User: What surface does the binder cover on this response regulator receiver from Verrucomicrobiota?

The target: MAKILIADDEESVLEVVKRILAVDGHEVIEARDGEEAIRKIRTEKPAVALIDLFMPRKEGLETIMQLRKTCPELKIIAVSGGNPTHGMSFLEMATRLGAHRTMAKPFSMEDLRSTIAELLAEGA

The starting 78-residue minibinder: SQEEYDYLVRFFSRQMKKRPKVRSLGVYFALGLPPSPDGGPDASDEEIEEAALKVARAVLSGEDEEFTNLFMDALAAA

The two are predicted to dock like this:
């Protein structure tokens, strides 16, 4: 059981993530944008944060950069529904900027749960 | 897509405005000007926006992988 933060402005994504993580007994903390996410991470100190790259004002990459500087023990999963490109993808950019894992939307229940379990084991 | 380009243009523009080494690299790529010896601001806000557009296009297209790697490394540096 751990505290997991999800930063995403899509209500349907928040509902799905909360239901998936309830299976393992995790507490879910919601944030609608990067500023709210940083604030809640500081106060609630979750073990893992899922950061949507395209949440309001498109702050995901900057949020990851800031979290890596101020919260180095936090494990970050970057999430994106972006399209493939010939060049560098947004998920690859997020990895370069400090995300520990990436997940493309739509993602499966099994992938989300196993990714979180792996990150929690690394931080133990 | 245009939304992805607009995102990166804003993101890279903000990074170039506040980080002289990132600015110098982007402006050199986009405008062909050599970097300032002390990393000072050689570009107006408008030139930074033009550089951000060209850098974002290069990153998303894959047309200059060597530059893209150098630029992203500069961004990732603490």
């Amino acid at each position: 059981m751990a505290k997991i933060l999800i930063a995403d402005d899509e209500e349907s994504v928040l509902e799905v993530v909360k239901r998936i993580l309830a299976v393992d007994g995790h507490e879910v903390i919601e944030a609608r944008d990067g500023e709210e996410a940083i604030r809640k991470i500081r106060t609630e100190k979750p073990a893992v944060a899922l950061i949507d790259l395209f949440m309001p004002r498109k702050e995901g990459l900057e949020t990851i950069m800031q979290l890596r500087k101020t919260c180095p023990e936090l494990k970050i999963i970057a999430v994106s529904g972006g399209n493939p490109t010939h060049g560098m993808s947004f998920l690859e950019m997020a990895t370069r900027l400090g995300a520990h894992r990436t997940m493309a939307k739509p993602f499966s229940m099994e992938d989300l749960r196993s990714t979180i379990a792996e990150l929690l084991a690394e931080g133990a | 897509s245009q939304e992805e380009y607009d995102y990166l243009v804003r993101f890279f523009s903000r990074q170039m405005k506040k980080r002289p080494k990132v600015r110098s690299l982007g402006v050199y790529f986009a405008l062909g000007l050599p970097p300032s010896p002390d990393g000072g601001p050689d570009a107006s806000d408008e030139e930074i926006e033009e550089a951000a557009l060209k850098v974002a296009r290069a990153v998303l297209s894959g047309e200059d992988e060597e530059f893209t790697n150098l630029f992203m490394d500069a961004l990732a540096a603490a």

Advisor: It covers a helical patch, including target L61, M65, F90, M93 and L97, bordered by charged E62 and R96 and by loops carrying F54 and M88. Every structure and outcome here is computed, and none is measured.

User: Is the binder variant L8V/A76L predicted to bind weaker than the start, or stronger?

Advisor: Much weaker, most likely, and its placement is uncertain. Binder L8, in helix 1, rests against target F90 and M93, while A76 in helix 4 only grazes the target. Valine may fall short, or leucine may crowd the edge. The start remains the parent sequence.

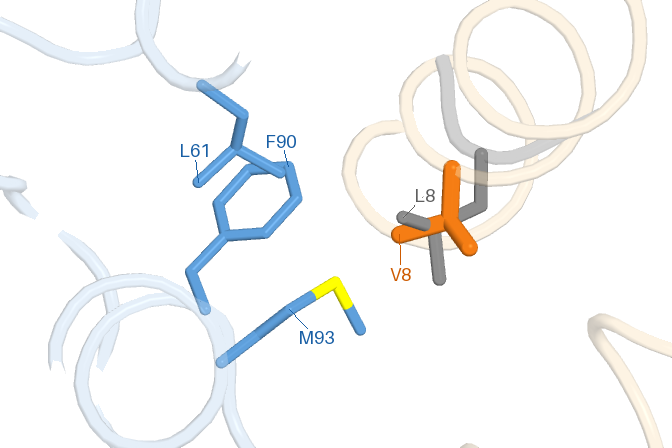
L8V beside target L61, F90 and M93, with the old side chain gray, the new orange and target residues blue. In every panel, a dashed line is a polar contact in that particular model; only those that persist from model to model count as bonds in the text.

User: Is S61A/D73E a neutral change?

Advisor: Yes, it is predicted to be about neutral, and is not kept. Binder position 61, in helix 3, skims target H86 and G87 either way. In helix 4, E73 loses D73's salt bridge to target R96, suggesting that this bridge is dispensable here.

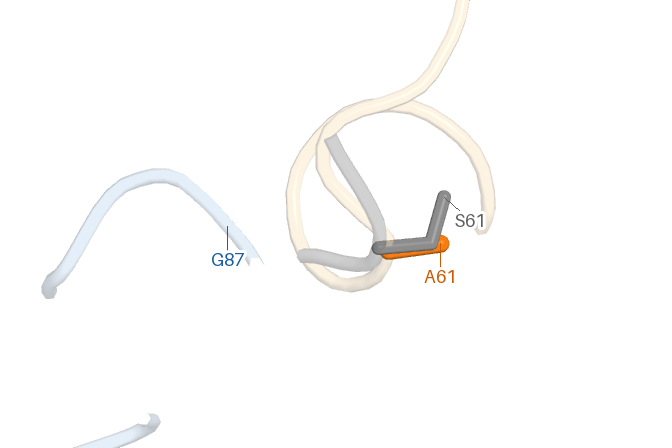
S61A near target G87.

User: Does F11P/Q15R help or hurt?

Advisor: It hurts predicted binding badly. In binder helix 1, F11 spans target L61, E62, M65 and L97; proline reaches only M65 and probably distorts the helix. The new salt bridge from binder R15 to target E62 does not rescue the variant.

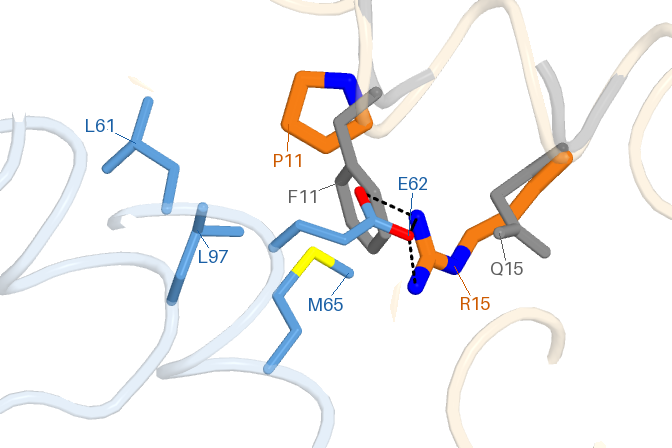
F11P/Q15R by target L61, E62, M65 and L97, with the old binder overlaid on the new pose.

User: Briefly: G62Y/T68Y/N69E and binding?

Advisor: They impair it, as modelled. Both tyrosines touch target M88, and binder E69 trades hydrogen bonds to target R96 for a salt bridge. But binder V59 and L60 lose their backbone bonds to target M88 and G87, so the added bulk may push that loop away.

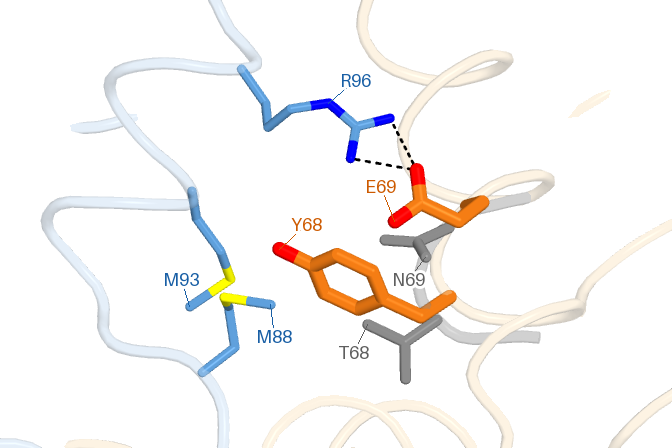
T68Y/N69E by target M88, M93 and R96.

User: Rate E3P/M72Q: helps, hurts, or neutral?

Advisor: It hurts the prediction severely, leaving no reliable bound arrangement. Binder M72, in helix 4, nestles among target M88, M93, R96 and L97, a largely greasy site that should suit glutamine poorly. Binder E3 hardly meets the target, but proline there could disturb helix 1.

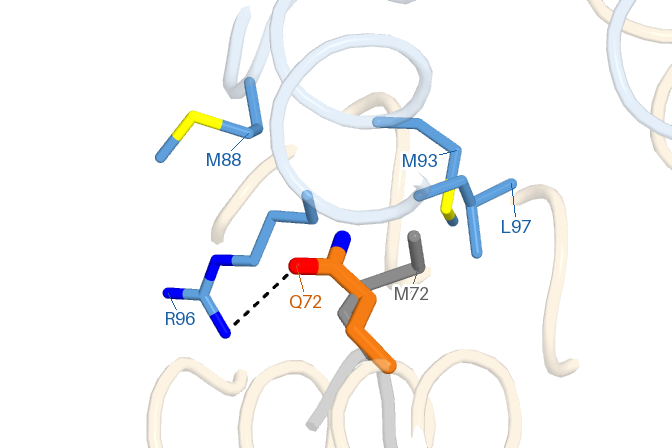
M72Q among target M88, M93, R96 and L97.

User: Judge Y7M/L60V/L75V: does predicted binding drop?

Advisor: No, predicted binding holds roughly steady, and the parent sequence stays. Binder Y7, in helix 1, hydrogen-bonds to the target backbone around L53 and G60; methionine loses those bonds but lies against target F54 and E59. Binder V60 adds contacts with target T85 and H86, and V75 with M65, perhaps compensating.

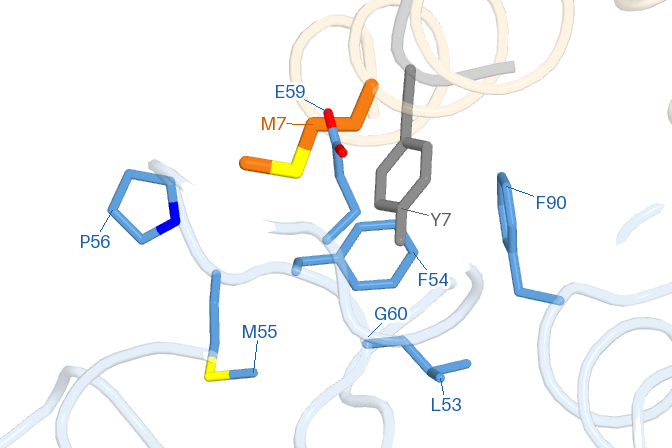
Y7M near target L53, F54, E59 and G60.

User: Would E3Q/Y7R/G62T be expected to bind weaker or stronger?

Advisor: Weaker, most likely. Binder R7 touches target F54 and bonds to the M55 backbone, but gives up tyrosine's other contacts, including L61 and F90. A charge may suit this spot less than a ring or methionine. Binder Q3 and T62 make no lasting contact.

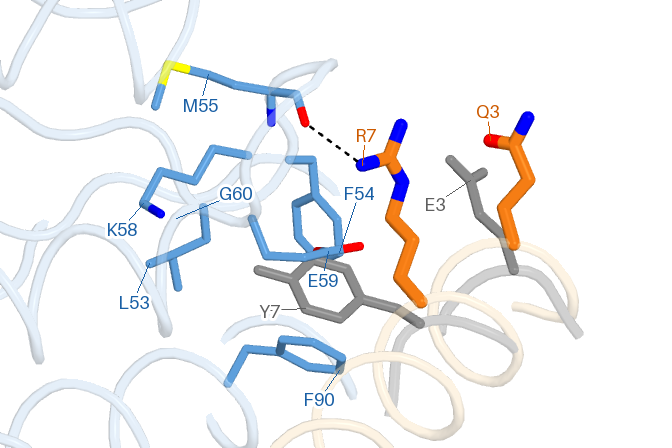
Y7R/E3Q near target F54, M55, K58 and F90.

User: Is E4N/N69D neutral?

Advisor: No, it is predicted to be beneficial, and becomes the parent sequence. Binder D69, in helix 4, keeps the backbone bond to target R96 and adds a salt bridge. N4, in helix 1, stays against target F90 but loses the bond to N83. Binder L60 also gains contacts with target T85 and H86. Either substitution could be responsible.

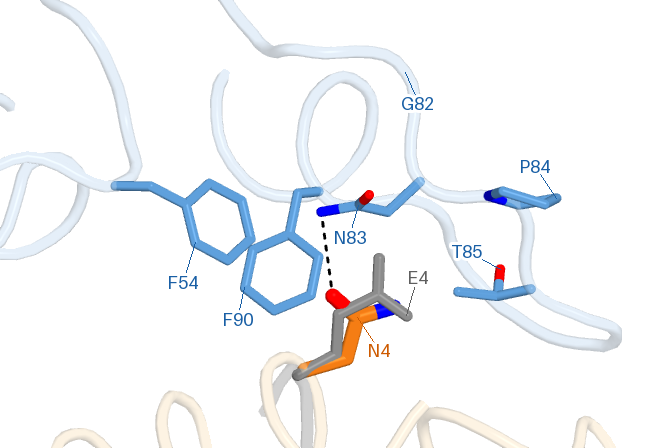
E4N near target F54, N83 and F90.

User: Does L8K/R14V/A76P help or hurt?

Advisor: It hurts greatly in the prediction, and where the binder sits is doubtful. Binder K8 brings a charge to nonpolar target F90 and M93, V14 cannot form arginine's salt bridge with target E62, and P76 may break helix 4. Any of these could contribute.

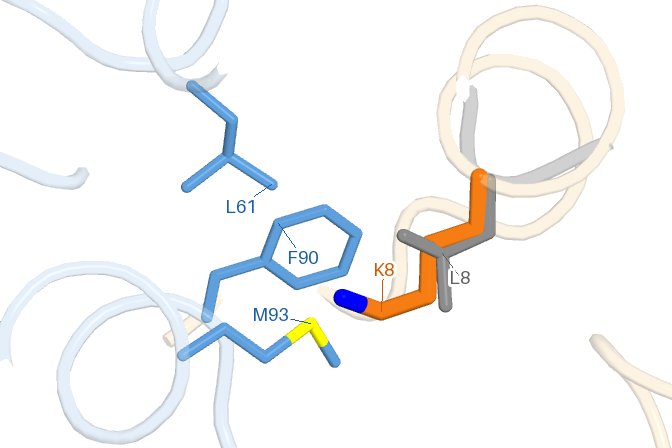
L8K by target L61, F90 and M93, with the variant overlaid on the earlier pose.

User: Briefly: R10E/R14E and binding?

Advisor: They impair predicted binding. In binder helix 1, R10 pairs with target E59 and R14 with target E62. The glutamates lose both salt bridges and are probably repelled by that acidic edge.

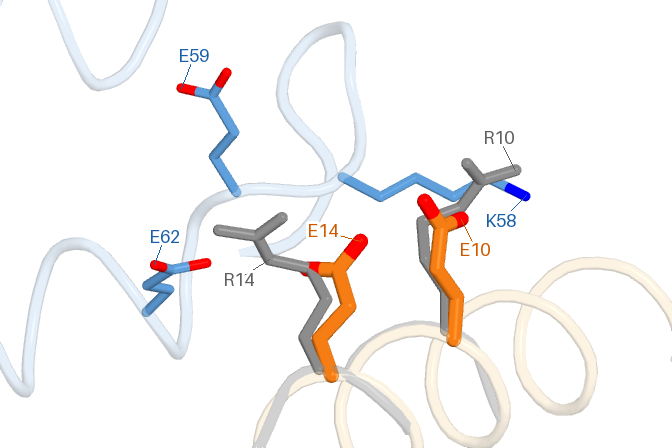
R10E/R14E near target K58, E59 and E62.

User: Rate N4W/R14K: helps, hurts, or neutral?

Advisor: It is predicted to hurt a lot. Binder W4 adds target F54 and G82 to its F90 contact, and K14 keeps the salt bridge to target E62, though not arginine's packing. Binder L60 loses its bond to target H86. Tryptophan may be too bulky, but the contacts do not explain so large a drop.

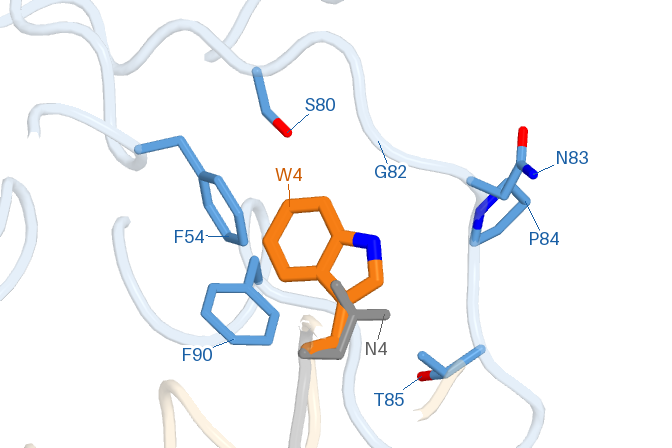
N4W by target F54, G82 and F90.

User: Judge F11L/Q15K/V59A: does modelled binding drop?

Advisor: Yes, predicted binding drops sharply. Binder L11 still meets target L61 and E62 but no longer M65 or L97, suggesting the site needs the larger ring. Binder K15 and A59 keep their contacts, yet L60 loses target T85 and H86, and binder R19 comes near the similarly charged target K69.

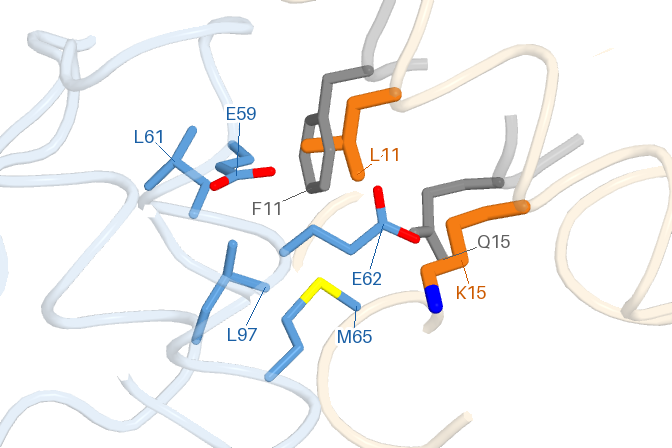
F11L/Q15K by target L61, E62, M65 and L97.

User: Is E3R/M72F predicted to bind weaker or stronger?

Advisor: Stronger, most likely, so both are carried forward. Binder F72 meets target M88, M93, R96 and L97 as methionine does, and its rigid ring may fill the hollow better. Binder L75 now reaches target L97, although L60 loses its H86 bond. Binder R3 has no stable contact, but its contribution cannot be excluded.

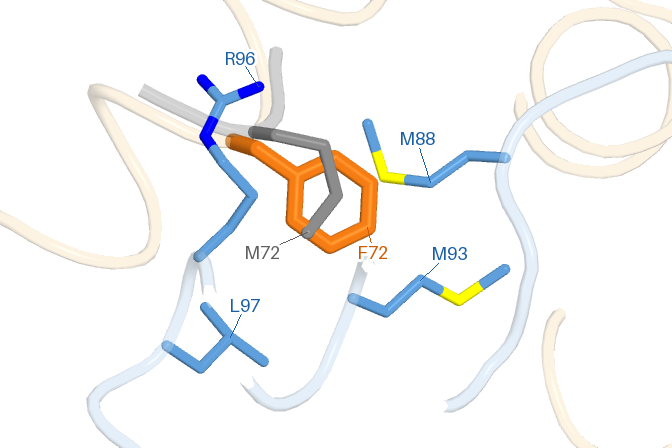
M72F among target M88, M93, R96 and L97.

User: Is S1W/D73Q neutral?

Advisor: No, it is predicted to be very detrimental. Binder Q73 loses the salt bridge to target R96, and D69 loses its backbone bond there. W1, at the binder's tip, finds no steady partner. Since D73E tolerates losing the bridge, the negative charge may matter more than the pairing, or tryptophan may be the problem.

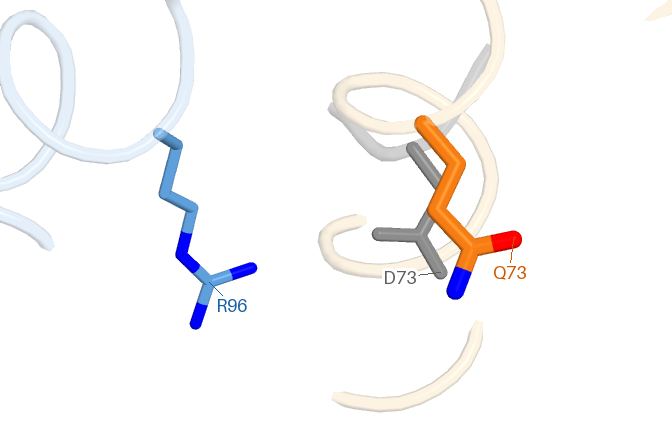
D73Q near target R96.

User: Does R19H/Y28R/I48V help or hurt?

Advisor: It helps predicted binding, and becomes the parent sequence. These binder residues lie in a loop, helix 2 and helix 3, and none holds onto the target. Binder L60 regains its bond to target H86, and binder A78 gains a backbone bond to target K69. The effect seems indirect, and its source is unclear.

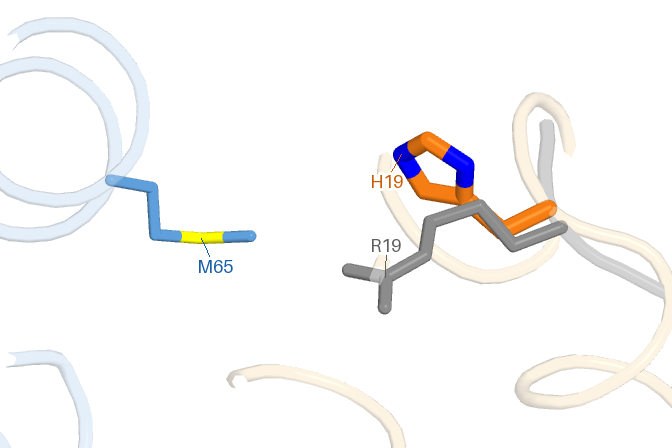
R19H near target M65.

User: Briefly: S1V/T68E/D73F and binding?

Advisor: They greatly impair it, as modelled. Binder V1 loses serine's hydrogen bond to target N83, and E68 loses threonine's packing against target M88. Binder F73 removes a charge beside target R96, and D69 again loses its backbone bond there.

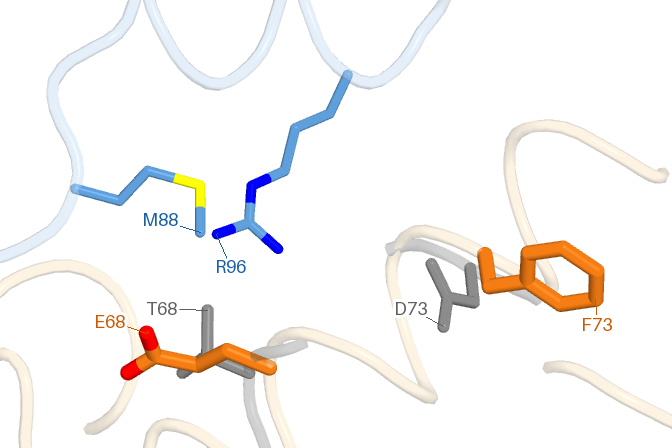
T68E/D73F near target M88 and R96.

User: Rate L60T/L75V: helps, hurts, or neutral?

Advisor: It hurts predicted binding. Binder T60 keeps the backbone bond to target G87 but loses T85 and H86, and binder Y7 loses target L53. Binder V75 adds target M65 to its L97 contact. Since L75V also appears in a neutral trial, polar threonine is the likelier cause, though not isolated.

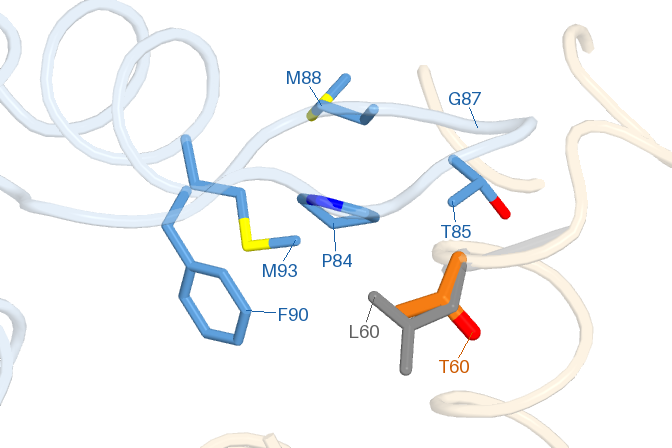
L60T by target T85, G87 and M88.

User: Which design comes out best, and what does this target want?

Advisor: The best carries E3R/E4N/R19H/Y28R/I48V/N69D/M72F. It is predicted to bind far better than the start, with a confidently modelled interface.

Its sequence: SQRNYDYLVRFFSRQMKKHPKVRSLGVRFALGLPPSPDGGPDASDEEVEEAALKVARAVLSGEDEEFTDLFFDALAAA

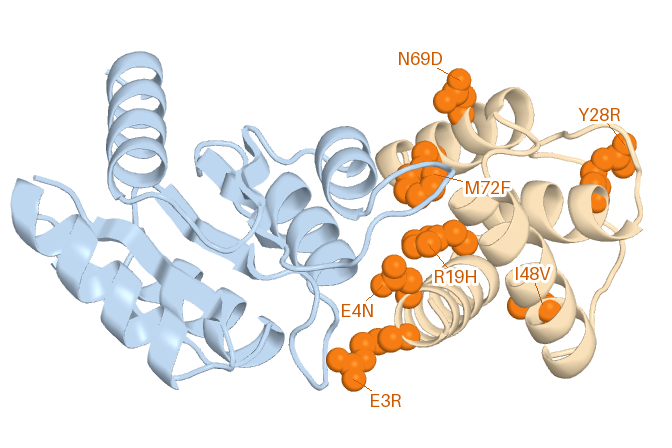
The final complex, with the target pale blue, the binder pale orange and side chains changed from the start as orange spheres.

Because the substitutions come in groups, single-position preferences are inferences. The predictions favor a nonpolar core: binder L8 against target F90 and M93, F11 across target L61, M65 and L97, and F72 among target M88, M93 and L97. Binder position 7 suits tyrosine, or perhaps methionine, beside target F54. Binder V59 and a nonpolar residue at 60 hold the target's H86 to M88 loop through backbone bonds.

Around that core, they favor complementary charges: binder R10 and R14 facing target E59 and E62, and D69 with an acidic residue at 73 near target R96. They disfavor smaller or polar side chains in the core, prolines in the contacting helices, acids facing the acidic edge, and extra bulk at binder positions 4, 62 and 68, even when it adds contacts.